Substitutions in an antibody Fv against the cation tolerance protein CutA

The starting design is an antibody Fv that sits against a mostly helical face of CutA, a cation tolerance protein from Betaproteobacteria. Every structure and binding outcome here comes from computation, with nothing measured.

Target: MSDSAAADTIIVLTNLPDREAALGLAQELVTRKLAACVNVLAAGTSVYRWRDKIETAQEVPVLVKTRAALYAEVEAAIIGRHPYELPEIIAVPVMRGLPEYLEWVVAETSISIG

Starting design: VH: QVQLQQSGADLVRPGASVKLSCTASGFPITIYVMHWVKQRPEQGLEWIGRIDAVTGFAKYAPKFQDKATLTADTSSNTAYLQLSSLTSEDTAVYYCGRGPSIDSWGQGTTLTVSS VL: DIVMTQSQKLMSTSVGDRVSITCKASQIVTNFVAWYQQKPGQSPKPLIYLASKRYTGVPDRFTGSGSGTDFTLTINNVQSDDLADYFCLQSRKTPLTFGAGTKLELK

This is the structural model for those sequences.
Amino acid sequence: MSDSAAADTIIVLTNLPDREAALGLAQELVTRKLAACVNVLAAGTSVYRWRDKIETAQEVPVLVKTRAALYAEVEAAIIGRHPYELPEIIAVPVMRGLPEYLEWVVAETSISIG
Amino acid sequence: QVQLQQSGADLVRPGASVKLSCTASGFPITIYVMHWVKQRPEQGLEWIGRIDAVTGFAKYAPKFQDKATLTADTSSNTAYLQLSSLTSEDTAVYYCGRGPSIDSWGQGTTLTVSS
Amino acid sequence: DIVMTQSQKLMSTSVGDRVSITCKASQIVTNFVAWYQQKPGQSPKPLIYLASKRYTGVPDRFTGSGSGTDFTLTINNVQSDDLADYFCLQSRKTPLTFGAGTKLELK
Repeated sequence: MSDSAAADTIIVLTNLPDREAALGLAQELVTRKLAACVNVLAAGTSVYRWRDKIETAQEVPVLVKTRAALYAEVEAAIIGRHPYELPEIIAVPVMRGLPEYLEWVVAETSISIG
Repeated sequence: QVQLQQSGADLVRPGASVKLSCTASGFPITIYVMHWVKQRPEQGLEWIGRIDAVTGFAKYAPKFQDKATLTADTSSNTAYLQLSSLTSEDTAVYYCGRGPSIDSWGQGTTLTVSS
Repeated sequence: DIVMTQSQKLMSTSVGDRVSITCKASQIVTNFVAWYQQKPGQSPKPLIYLASKRYTGVPDRFTGSGSGTDFTLTINNVQSDDLADYFCLQSRKTPLTFGAGTKLELK
């Protein structure tokens, strides 16, 4: 049971334009049990090409710890709040983790039906 | 229990403005984006826009950009739809809903714009 | 704008039948499609989200399928209580857009 937790765990990465937006998303995801934990990082600088110009922006990186099965629901929540037309949303698999932590991620993203 | 309670039916004159309300219970409106949808007989459902109550950021369908204004008051847990320069085309039932998929709908507010 | 096309405006059926209501998106929407039931004088009732997931309390005779552009709501063992309008919604891209609806009526 616990060894499939690592195979099922992902980190979803996105950037929000400011901390207020990032914290609003984080509160939504944790409250709805779509994520066990959301890290709202310090603001950073993004450099990218957009319409043949190199642009620079200040953005707040966000890391979402969740199960792979919830990716579509997490993506929908991010798209639903994100002000950009093309928000950055990518996921990476967790290759390894502390077993108790990975079990906690599963537990906190599972809805209890009473 | 999740519930969206909308303001009552309204009869208004052309050219006026109206502000419709949608009060949530069972969840804070800071947790879900709030949508507004227009329904006319034979016209179906039209998405007006959505608002993030945390940031105040609202996004609108282009046809409603100059007609509708979305606001939210987190202290009263209420979302608002303001419609301006009313015409007979604004006669409809208006629904609020919570996002990102609209998984809960208000009971609807009937707006009649009488010429 | 993404157009959601429900090609059948009206479908006639009998109690106990299996019915499939289709919805086609003009662009890829992945699985960001929801289905709603609406009866006269009532607000829409959520049935399906993310193309195939049922909301709590929705009978399992309602199933959603599809991805990309082609989506189907299937009602197995139709009951008289299922006679209503059915709408799809895409939420992949703003503006969010609904299908025009399919009315299900009894033969």

Numbering runs sequentially along each chain, and residues without a heavy-chain or light-chain label belong to the target. The heavy-chain loops surround Arg81, cover the helix from Glu20 to Arg32, and reach Ala76, Ala77 and Pro83. The light chain lies along the stretch from Ala72 to Ile79, with salt bridges to Glu73 and Glu75. Each trial is made on the best design so far, called the reference, and compared with it.

Trial 1. Q: Light-chain Phe32 rests on Glu75, Ala76 and Ile79, and light-chain Leu50 on Ala72 and Glu73. Do Phe32His and Leu50Asp leave predicted binding intact? A: No, they impair it severely, and the reference stays. The histidine hydrogen-bonds to Glu75 and keeps Ala76 but loses Ile79, while the aspartate lands near Glu73. Repulsion between like charges and lost nonpolar contact may both contribute.

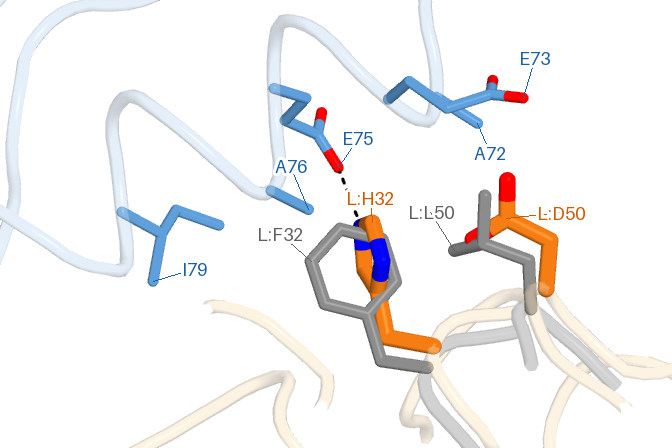
Light-chain Phe32His and Leu50Asp near Ala72, Glu73, Glu75, Ala76 and Ile79, with old side chains gray, new ones orange and target residues blue. Dashes in these pictures mark polar contacts in a single prediction; the text goes by what most predictions agree on, which may be fewer bonds.

Trial 2. Q: Heavy-chain Ile31 lies against Gln27, Glu28, Thr31 and Arg32, and its backbone hydrogen-bonds to Arg81. Heavy-chain Thr55 touches Glu20 and Ala21. Are Ile31Tyr and Thr55Arg harmful or helpful? A: Very harmful, apparently, in the prediction, so both are dropped. The variant cannot be placed reliably on the target. Both new side chains are larger and may crowd the helix.

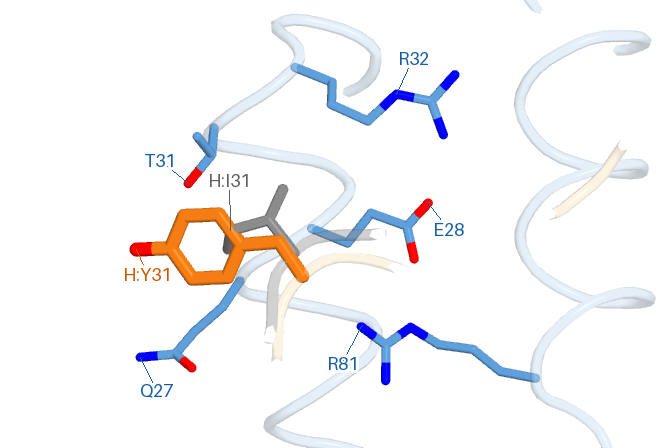
Heavy-chain Ile31Tyr with Gln27, Glu28, Thr31, Arg32 and Arg81.

Trial 3. Q: Heavy-chain Thr30 makes a backbone hydrogen bond to Arg81, light-chain Phe32 covers Glu75, Ala76 and Ile79, and light-chain Tyr49, a framework residue, grazes Glu73. Does the variant with heavy-chain Thr30Gln and light-chain Phe32Arg and Tyr49Met weaken or strengthen the modelled association? A: It weakens it greatly and is set aside. No dependable binding arrangement emerges. Arginine might suit the nearby glutamates yet sit poorly on Ala76 and Ile79, but its effect cannot be separated from the others.

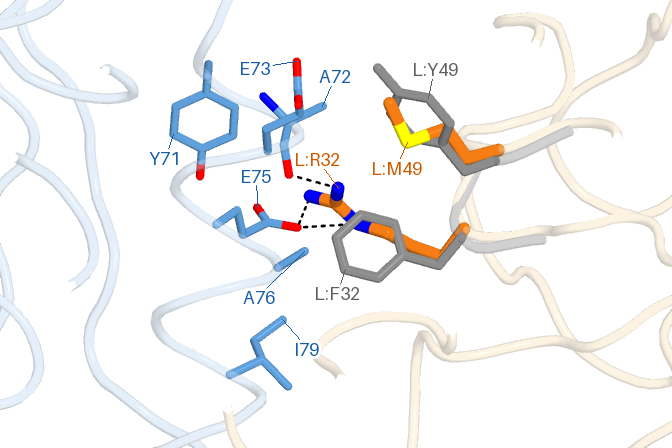
Light-chain Phe32Arg and Tyr49Met with Ala72, Glu73, Glu75, Ala76 and Ile79.

Trial 4. Q: Heavy-chain Val54 sits against Glu20 and Gly24. How would you characterise the predicted binding outcome of Val54Asp? A: Greatly impaired binding, so valine stays. The variant's position on the target is uncertain. Glycine leaves a shallow patch on the helix that a small nonpolar group can cover, whereas aspartate would probably lose water contacts there and be repelled by Glu20.

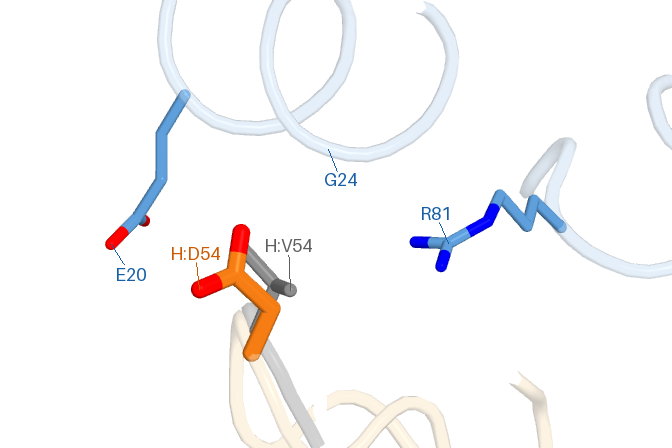
Heavy-chain Val54Asp, laid onto the reference pose, with Glu20, Gly24 and Arg81.

Trial 5. Q: Heavy-chain Tyr32 leans on Arg32, light-chain Asn31 brushes Ala72, and light-chain Arg92 forms a salt bridge with Glu75. Do heavy-chain Tyr32Asn and light-chain Asn31Glu and Arg92Val leave predicted binding intact? A: No, they impair it badly, and none is kept. The model finds no convincing fit. The variant removes an aromatic ring and a positive charge while adding an acid near an acidic helix, any of which could matter.

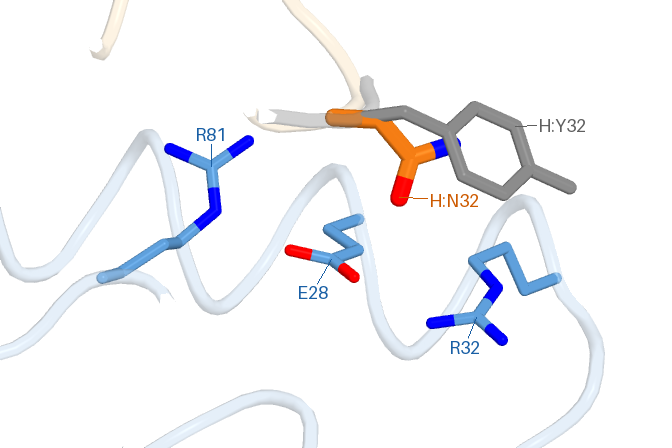
Heavy-chain Tyr32Asn, laid onto the reference pose, with Glu28, Arg32 and Arg81.

Trial 6. Q: Heavy-chain Tyr32 lies against the target's Arg32. Is Tyr32Phe, which removes only the hydroxyl, harmful or helpful? A: Harmful, apparently, for computed binding, so tyrosine stays. Phenylalanine still touches Arg32, so the contacts do not explain the loss. The hydroxyl may help in this polar setting.

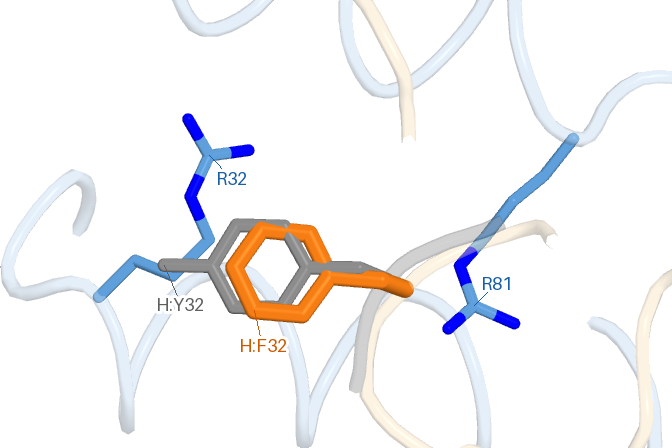
Heavy-chain Tyr32Phe with Arg32 and Arg81.

Trial 7. Q: Heavy-chain Arg50 touches Gly80 and hydrogen-bonds to the backbone of Ile79 and Gly80. Heavy-chain Pro100 rests on Ala76 and Ala77, and light-chain Tyr49 skims Glu73. Do heavy-chain Arg50Gly and Pro100Val with light-chain Tyr49Asp weaken or strengthen the predicted association? A: They weaken it sharply and are discarded. No trustworthy complex results. Glycine cannot supply arginine's hydrogen bonds, valine lacks proline's rigidity, and aspartate brings a like charge toward Glu73, so several causes are plausible.

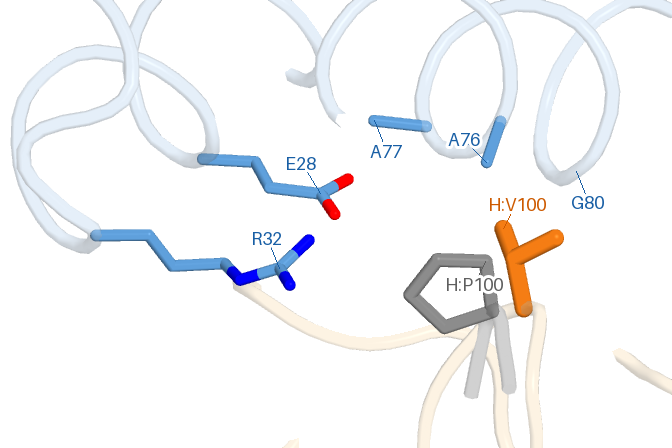
Heavy-chain Pro100Val, laid onto the reference pose, with Ala76, Ala77 and Gly80.

Trial 8. Q: Heavy-chain Ile31 contacts Gln27, Glu28, Thr31, Arg32 and Arg81, and heavy-chain Val54 contacts Glu20 and Gly24. What is the expected binding outcome of Ile31Tyr with Val54Lys? A: Heavily impaired binding, leaving the reference unchanged. How the variant docks is unresolved. Lysine could in principle pair with Glu20, but both replacements may be too long for this close approach to the helix.

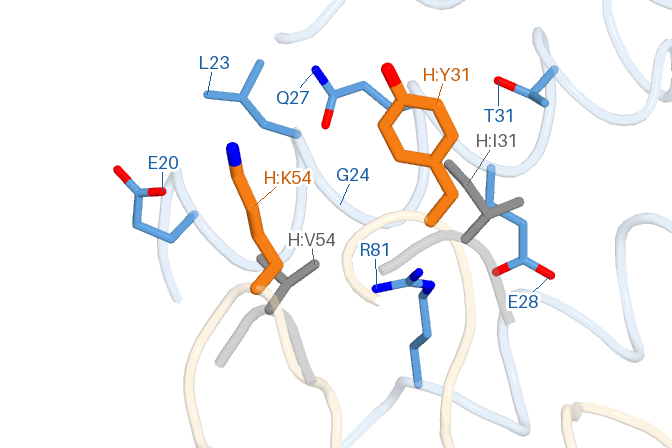
Heavy-chain Ile31Tyr and Val54Lys with Glu20, Gly24, Gln27, Glu28, Thr31 and Arg81.

Trial 9. Q: Heavy-chain Phe57 rests on Pro83, and light-chain Phe32 on Glu75, Ala76 and Ile79. Do heavy-chain Phe57Arg and light-chain Phe32Ile leave predicted binding intact? A: Yes, and they improve it, so both enter the reference. The arginine forms a salt bridge with Asp18, and the isoleucine contacts only Ala76. Heavy-chain Arg50 gains a hydrogen bond to the His82 backbone, while light-chain Arg92 gives up its Glu75 salt bridge and settles against Ile79. The new charge pair is a plausible source of the gain, though neither substitution is tested alone.

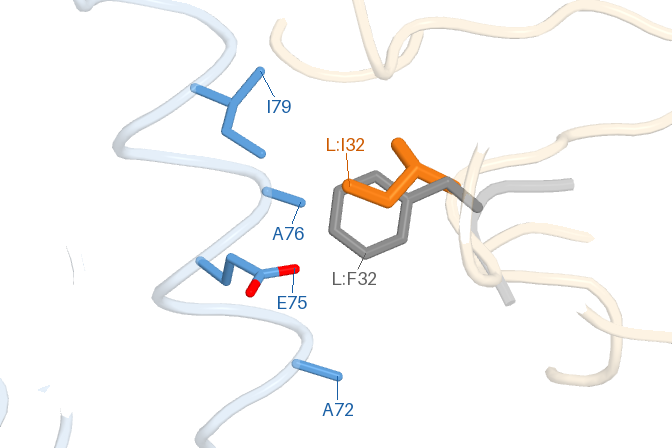
Light-chain Phe32Ile with Ala72, Glu75, Ala76 and Ile79.

Trial 10. Q: Heavy-chain Asp52 forms a salt bridge with Arg81, and heavy-chain Lys59 only just reaches Pro83. Are Asp52Trp and Lys59Ala harmful or helpful? A: Very harmful, apparently, to modelled binding, and both are dropped. The variant has no well-defined placement. Replacing the charge partner of Arg81 with a bulky ring is the likelier cause, although losing the lysine may add to it.

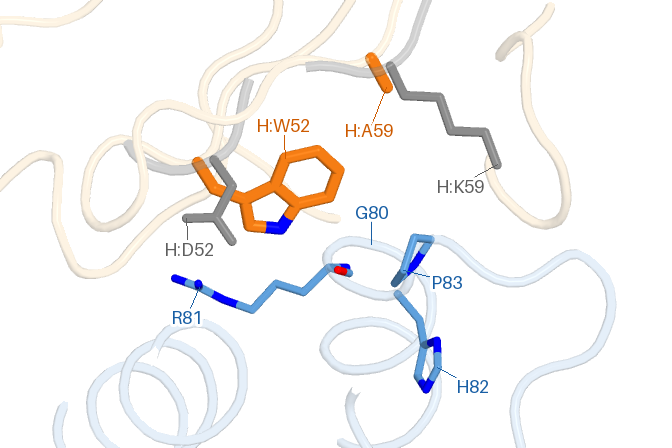
Heavy-chain Asp52Trp and Lys59Ala with Gly80, Arg81, His82 and Pro83.

Trial 11. Q: Heavy-chain Pro100 sits on Ala76 and Ala77. Does the Pro100Leu variant weaken or strengthen the predicted association? A: It weakens it, so proline stays. Leucine touches Ala76 and Gly80 but leaves Ala77. Light-chain Tyr49 loses its contact with Glu73, while heavy-chain Val54 gains one with Glu20. A compact, rigid ring probably matches this flat alanine surface better than a branched side chain.

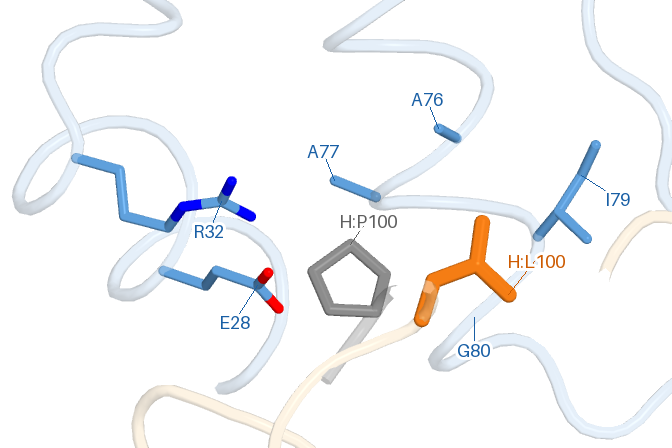
Heavy-chain Pro100Leu with Ala76, Ala77, Ile79 and Gly80.

Trial 12. Q: Heavy-chain Ile31 now lies on Gln27, Glu28 and Thr31, with its backbone bonded to Arg81, and light-chain Leu50 touches Ala72 and Glu73. How would you characterise the computed outcome of heavy-chain Ile31Phe with light-chain Leu50Ile? A: Greatly impaired binding, and neither is kept. The new isoleucine retains leucine's contacts, and the phenylalanine loses only Glu28. Elsewhere, heavy-chain Thr30 loses its bond to Arg81 and heavy-chain Val54 slides from Gly24 to Glu20. New contacts, from heavy-chain Pro100 to Arg32 and light-chain Tyr49 to Glu73, apparently do not compensate. The ring may displace the heavy-chain loops, which would fit the tyrosine trials.

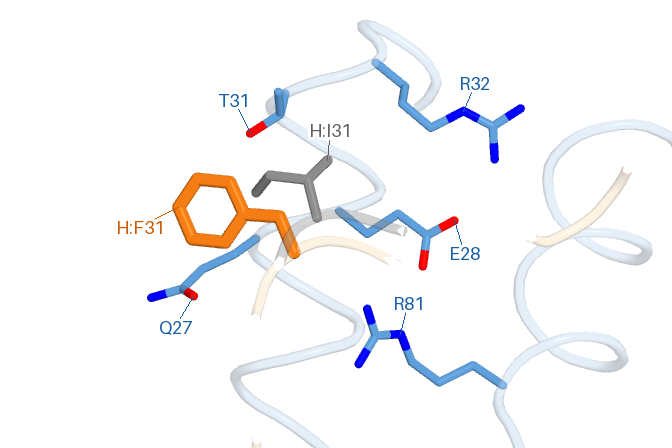
Heavy-chain Ile31Phe with Gln27, Glu28, Thr31, Arg32 and Arg81.

Trial 13. Q: Heavy-chain Pro28, in the first heavy-chain loop, has no lasting contact with the target. Does Pro28Glu leave predicted binding intact? A: Yes, and it improves it, so the substitution joins the reference. Glutamate makes no lasting contact either, leaving the gain unexplained at the interface. A change in loop shape or overall charge is possible.

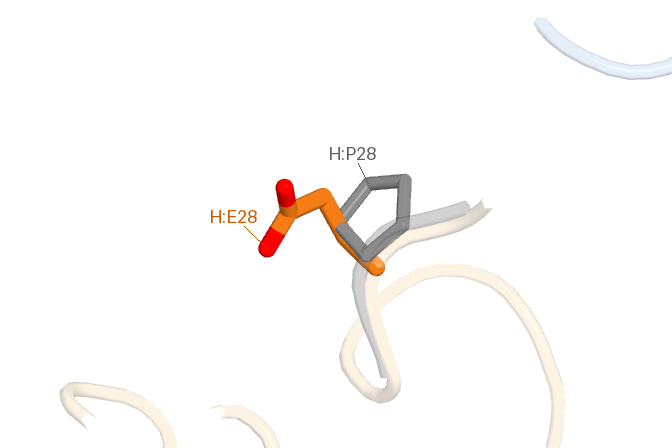
Heavy-chain Pro28Glu, with no target residue close enough to be drawn.

Trial 14. Q: Heavy-chain Ala58 and Ser101 have no consistent target contact, and light-chain Arg92 lies against Ile79. Are heavy-chain Ala58Thr and Ser101His with light-chain Arg92Tyr harmful or helpful? A: Helpful, apparently, for predicted binding, and all three are carried forward. The tyrosine stays on Ile79, the histidine lightly brushes Arg32, Glu73 and Ala76, and the threonine remains out of contact. Heavy-chain Arg57 also gains contact with Pro83. With the Glu75 salt bridge already gone, a ring may suit nonpolar Ile79 better than arginine, but the credit cannot be assigned.

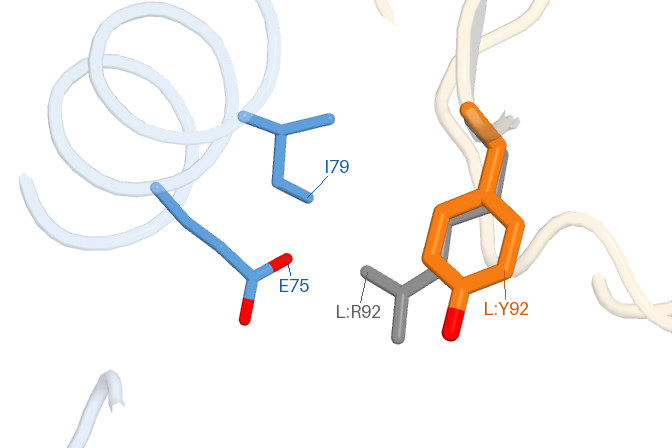
Light-chain Arg92Tyr with Glu75 and Ile79.

Trial 15. Q: Light-chain Ile32 touches Ala76, light-chain Tyr49 rests against Glu73 and hydrogen-bonds to it, and light-chain Tyr92 covers Ile79. Do Ile32Val, Tyr49His and Tyr92Leu weaken or strengthen the modelled association? A: They weaken it greatly, and the reference holds. Valine loses steady contact, histidine only grazes Glu73, and leucine scarcely reaches Ile79. Each replacement is smaller, so together they probably leave the light chain short of the helix.

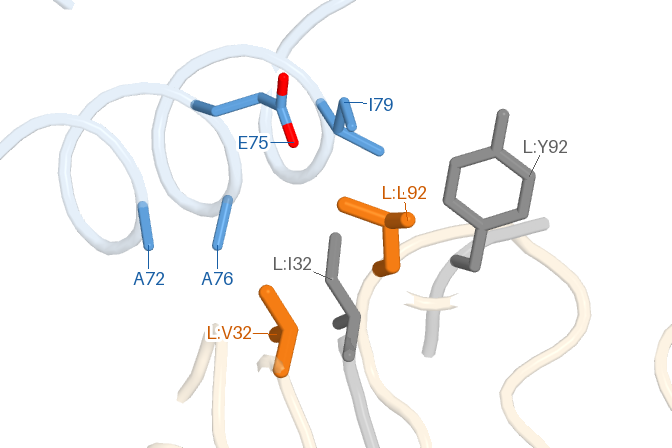
Light-chain Ile32Val and Tyr92Leu with Ala72, Glu75, Ala76 and Ile79.

Trial 16. Q: Heavy-chain Asp52 lies against Arg81 in a salt bridge, heavy-chain Val54 sits on Gly24, and light-chain Ile32 on Ala76. What is the predicted outcome of heavy-chain Asp52Ser and Val54Leu with light-chain Ile32Thr? A: Severely impaired binding, so none is adopted. The model cannot settle on a bound arrangement. Serine removes the charge facing Arg81, leucine may crowd Gly24, and threonine offers Ala76 less nonpolar surface. Their separate effects are unknown.

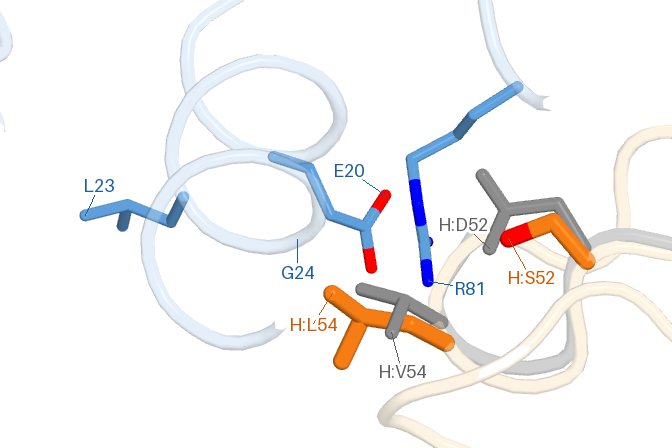
Heavy-chain Val54Leu and Asp52Ser, laid onto the reference pose, with Glu20, Gly24 and Arg81.

Trial 17. Q: Heavy-chain Tyr32 still leans on the target's Arg32. Does Tyr32Gln leave predicted binding intact? A: No, it impairs it greatly, and tyrosine is retained. Glutamine touches both Glu28 and Arg32, but heavy-chain Ile31 loses Glu28, heavy-chain Asp52 fits less closely against Arg81, and light-chain Tyr49 loses its hydrogen bond to Glu73. Taken with the milder loss for phenylalanine, this suggests that the ring supports the surrounding interface and the hydroxyl adds something further.

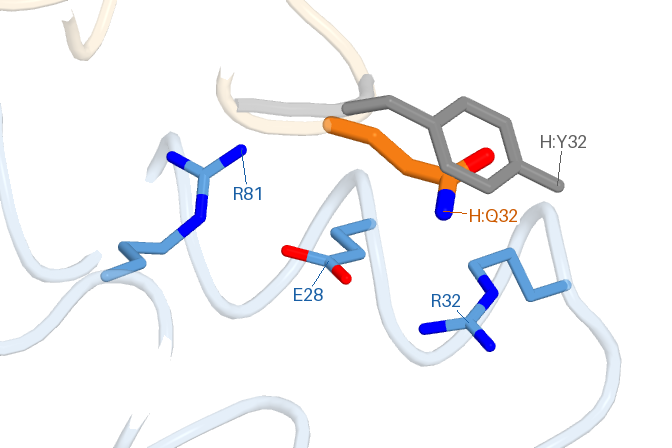
Heavy-chain Tyr32Gln with Glu28, Arg32 and Arg81.

The best design overall is the reference from trial 14. It carries heavy-chain Pro28Glu, Phe57Arg, Ala58Thr and Ser101His, and light-chain Phe32Ile and Arg92Tyr. Its predicted binding is far better than that of the start, and its interface is modelled with confidence.

Final design: VH: QVQLQQSGADLVRPGASVKLSCTASGFEITIYVMHWVKQRPEQGLEWIGRIDAVTGRTKYAPKFQDKATLTADTSSNTAYLQLSSLTSEDTAVYYCGRGPHIDSWGQGTTLTVSS VL: DIVMTQSQKLMSTSVGDRVSITCKASQIVTNIVAWYQQKPGQSPKPLIYLASKRYTGVPDRFTGSGSGTDFTLTINNVQSDDLADYFCLQSYKTPLTFGAGTKLELK

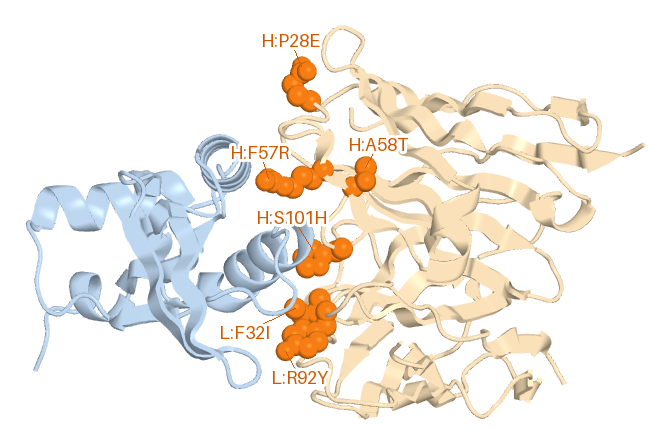
The whole final complex, with the target pale blue, the binder pale orange and the side chains that differ from the start as orange spheres.

The predictions favor a binder that holds Arg81 with an acid at heavy-chain 52, nonpolar contact from heavy-chain Val33, and backbone hydrogen bonds from heavy-chain 30 and 31. Beside this, heavy-chain Arg50 and Lys59 bond to the target backbone at Gly80, His82 and Pro83, and heavy-chain Arg57 pairs with Asp18. Single substitutions give the clearest evidence, favoring tyrosine at heavy-chain 32 against Arg32, small nonpolar valine at heavy-chain 54 over Gly24, and compact proline at heavy-chain 100 on Ala76 and Ala77. Glutamate is also preferred to proline at heavy-chain 28, for reasons the contacts do not show.

On the light-chain side, where the evidence comes from combined substitutions, the predictions favor nonpolar side chains long enough to reach the helix: Leu50 on Ala72, Ile32 on Ala76 and the ring of Tyr92 on Ile79. Light-chain Tyr49 and Lys53 supply polar partners for Glu73. The changes to avoid appear to be acids facing Glu20 or Glu73, aromatic rings in place of heavy-chain Ile31, longer side chains at heavy-chain 54, loss of the acid that meets Arg81, and shrinking several light-chain contact residues at once.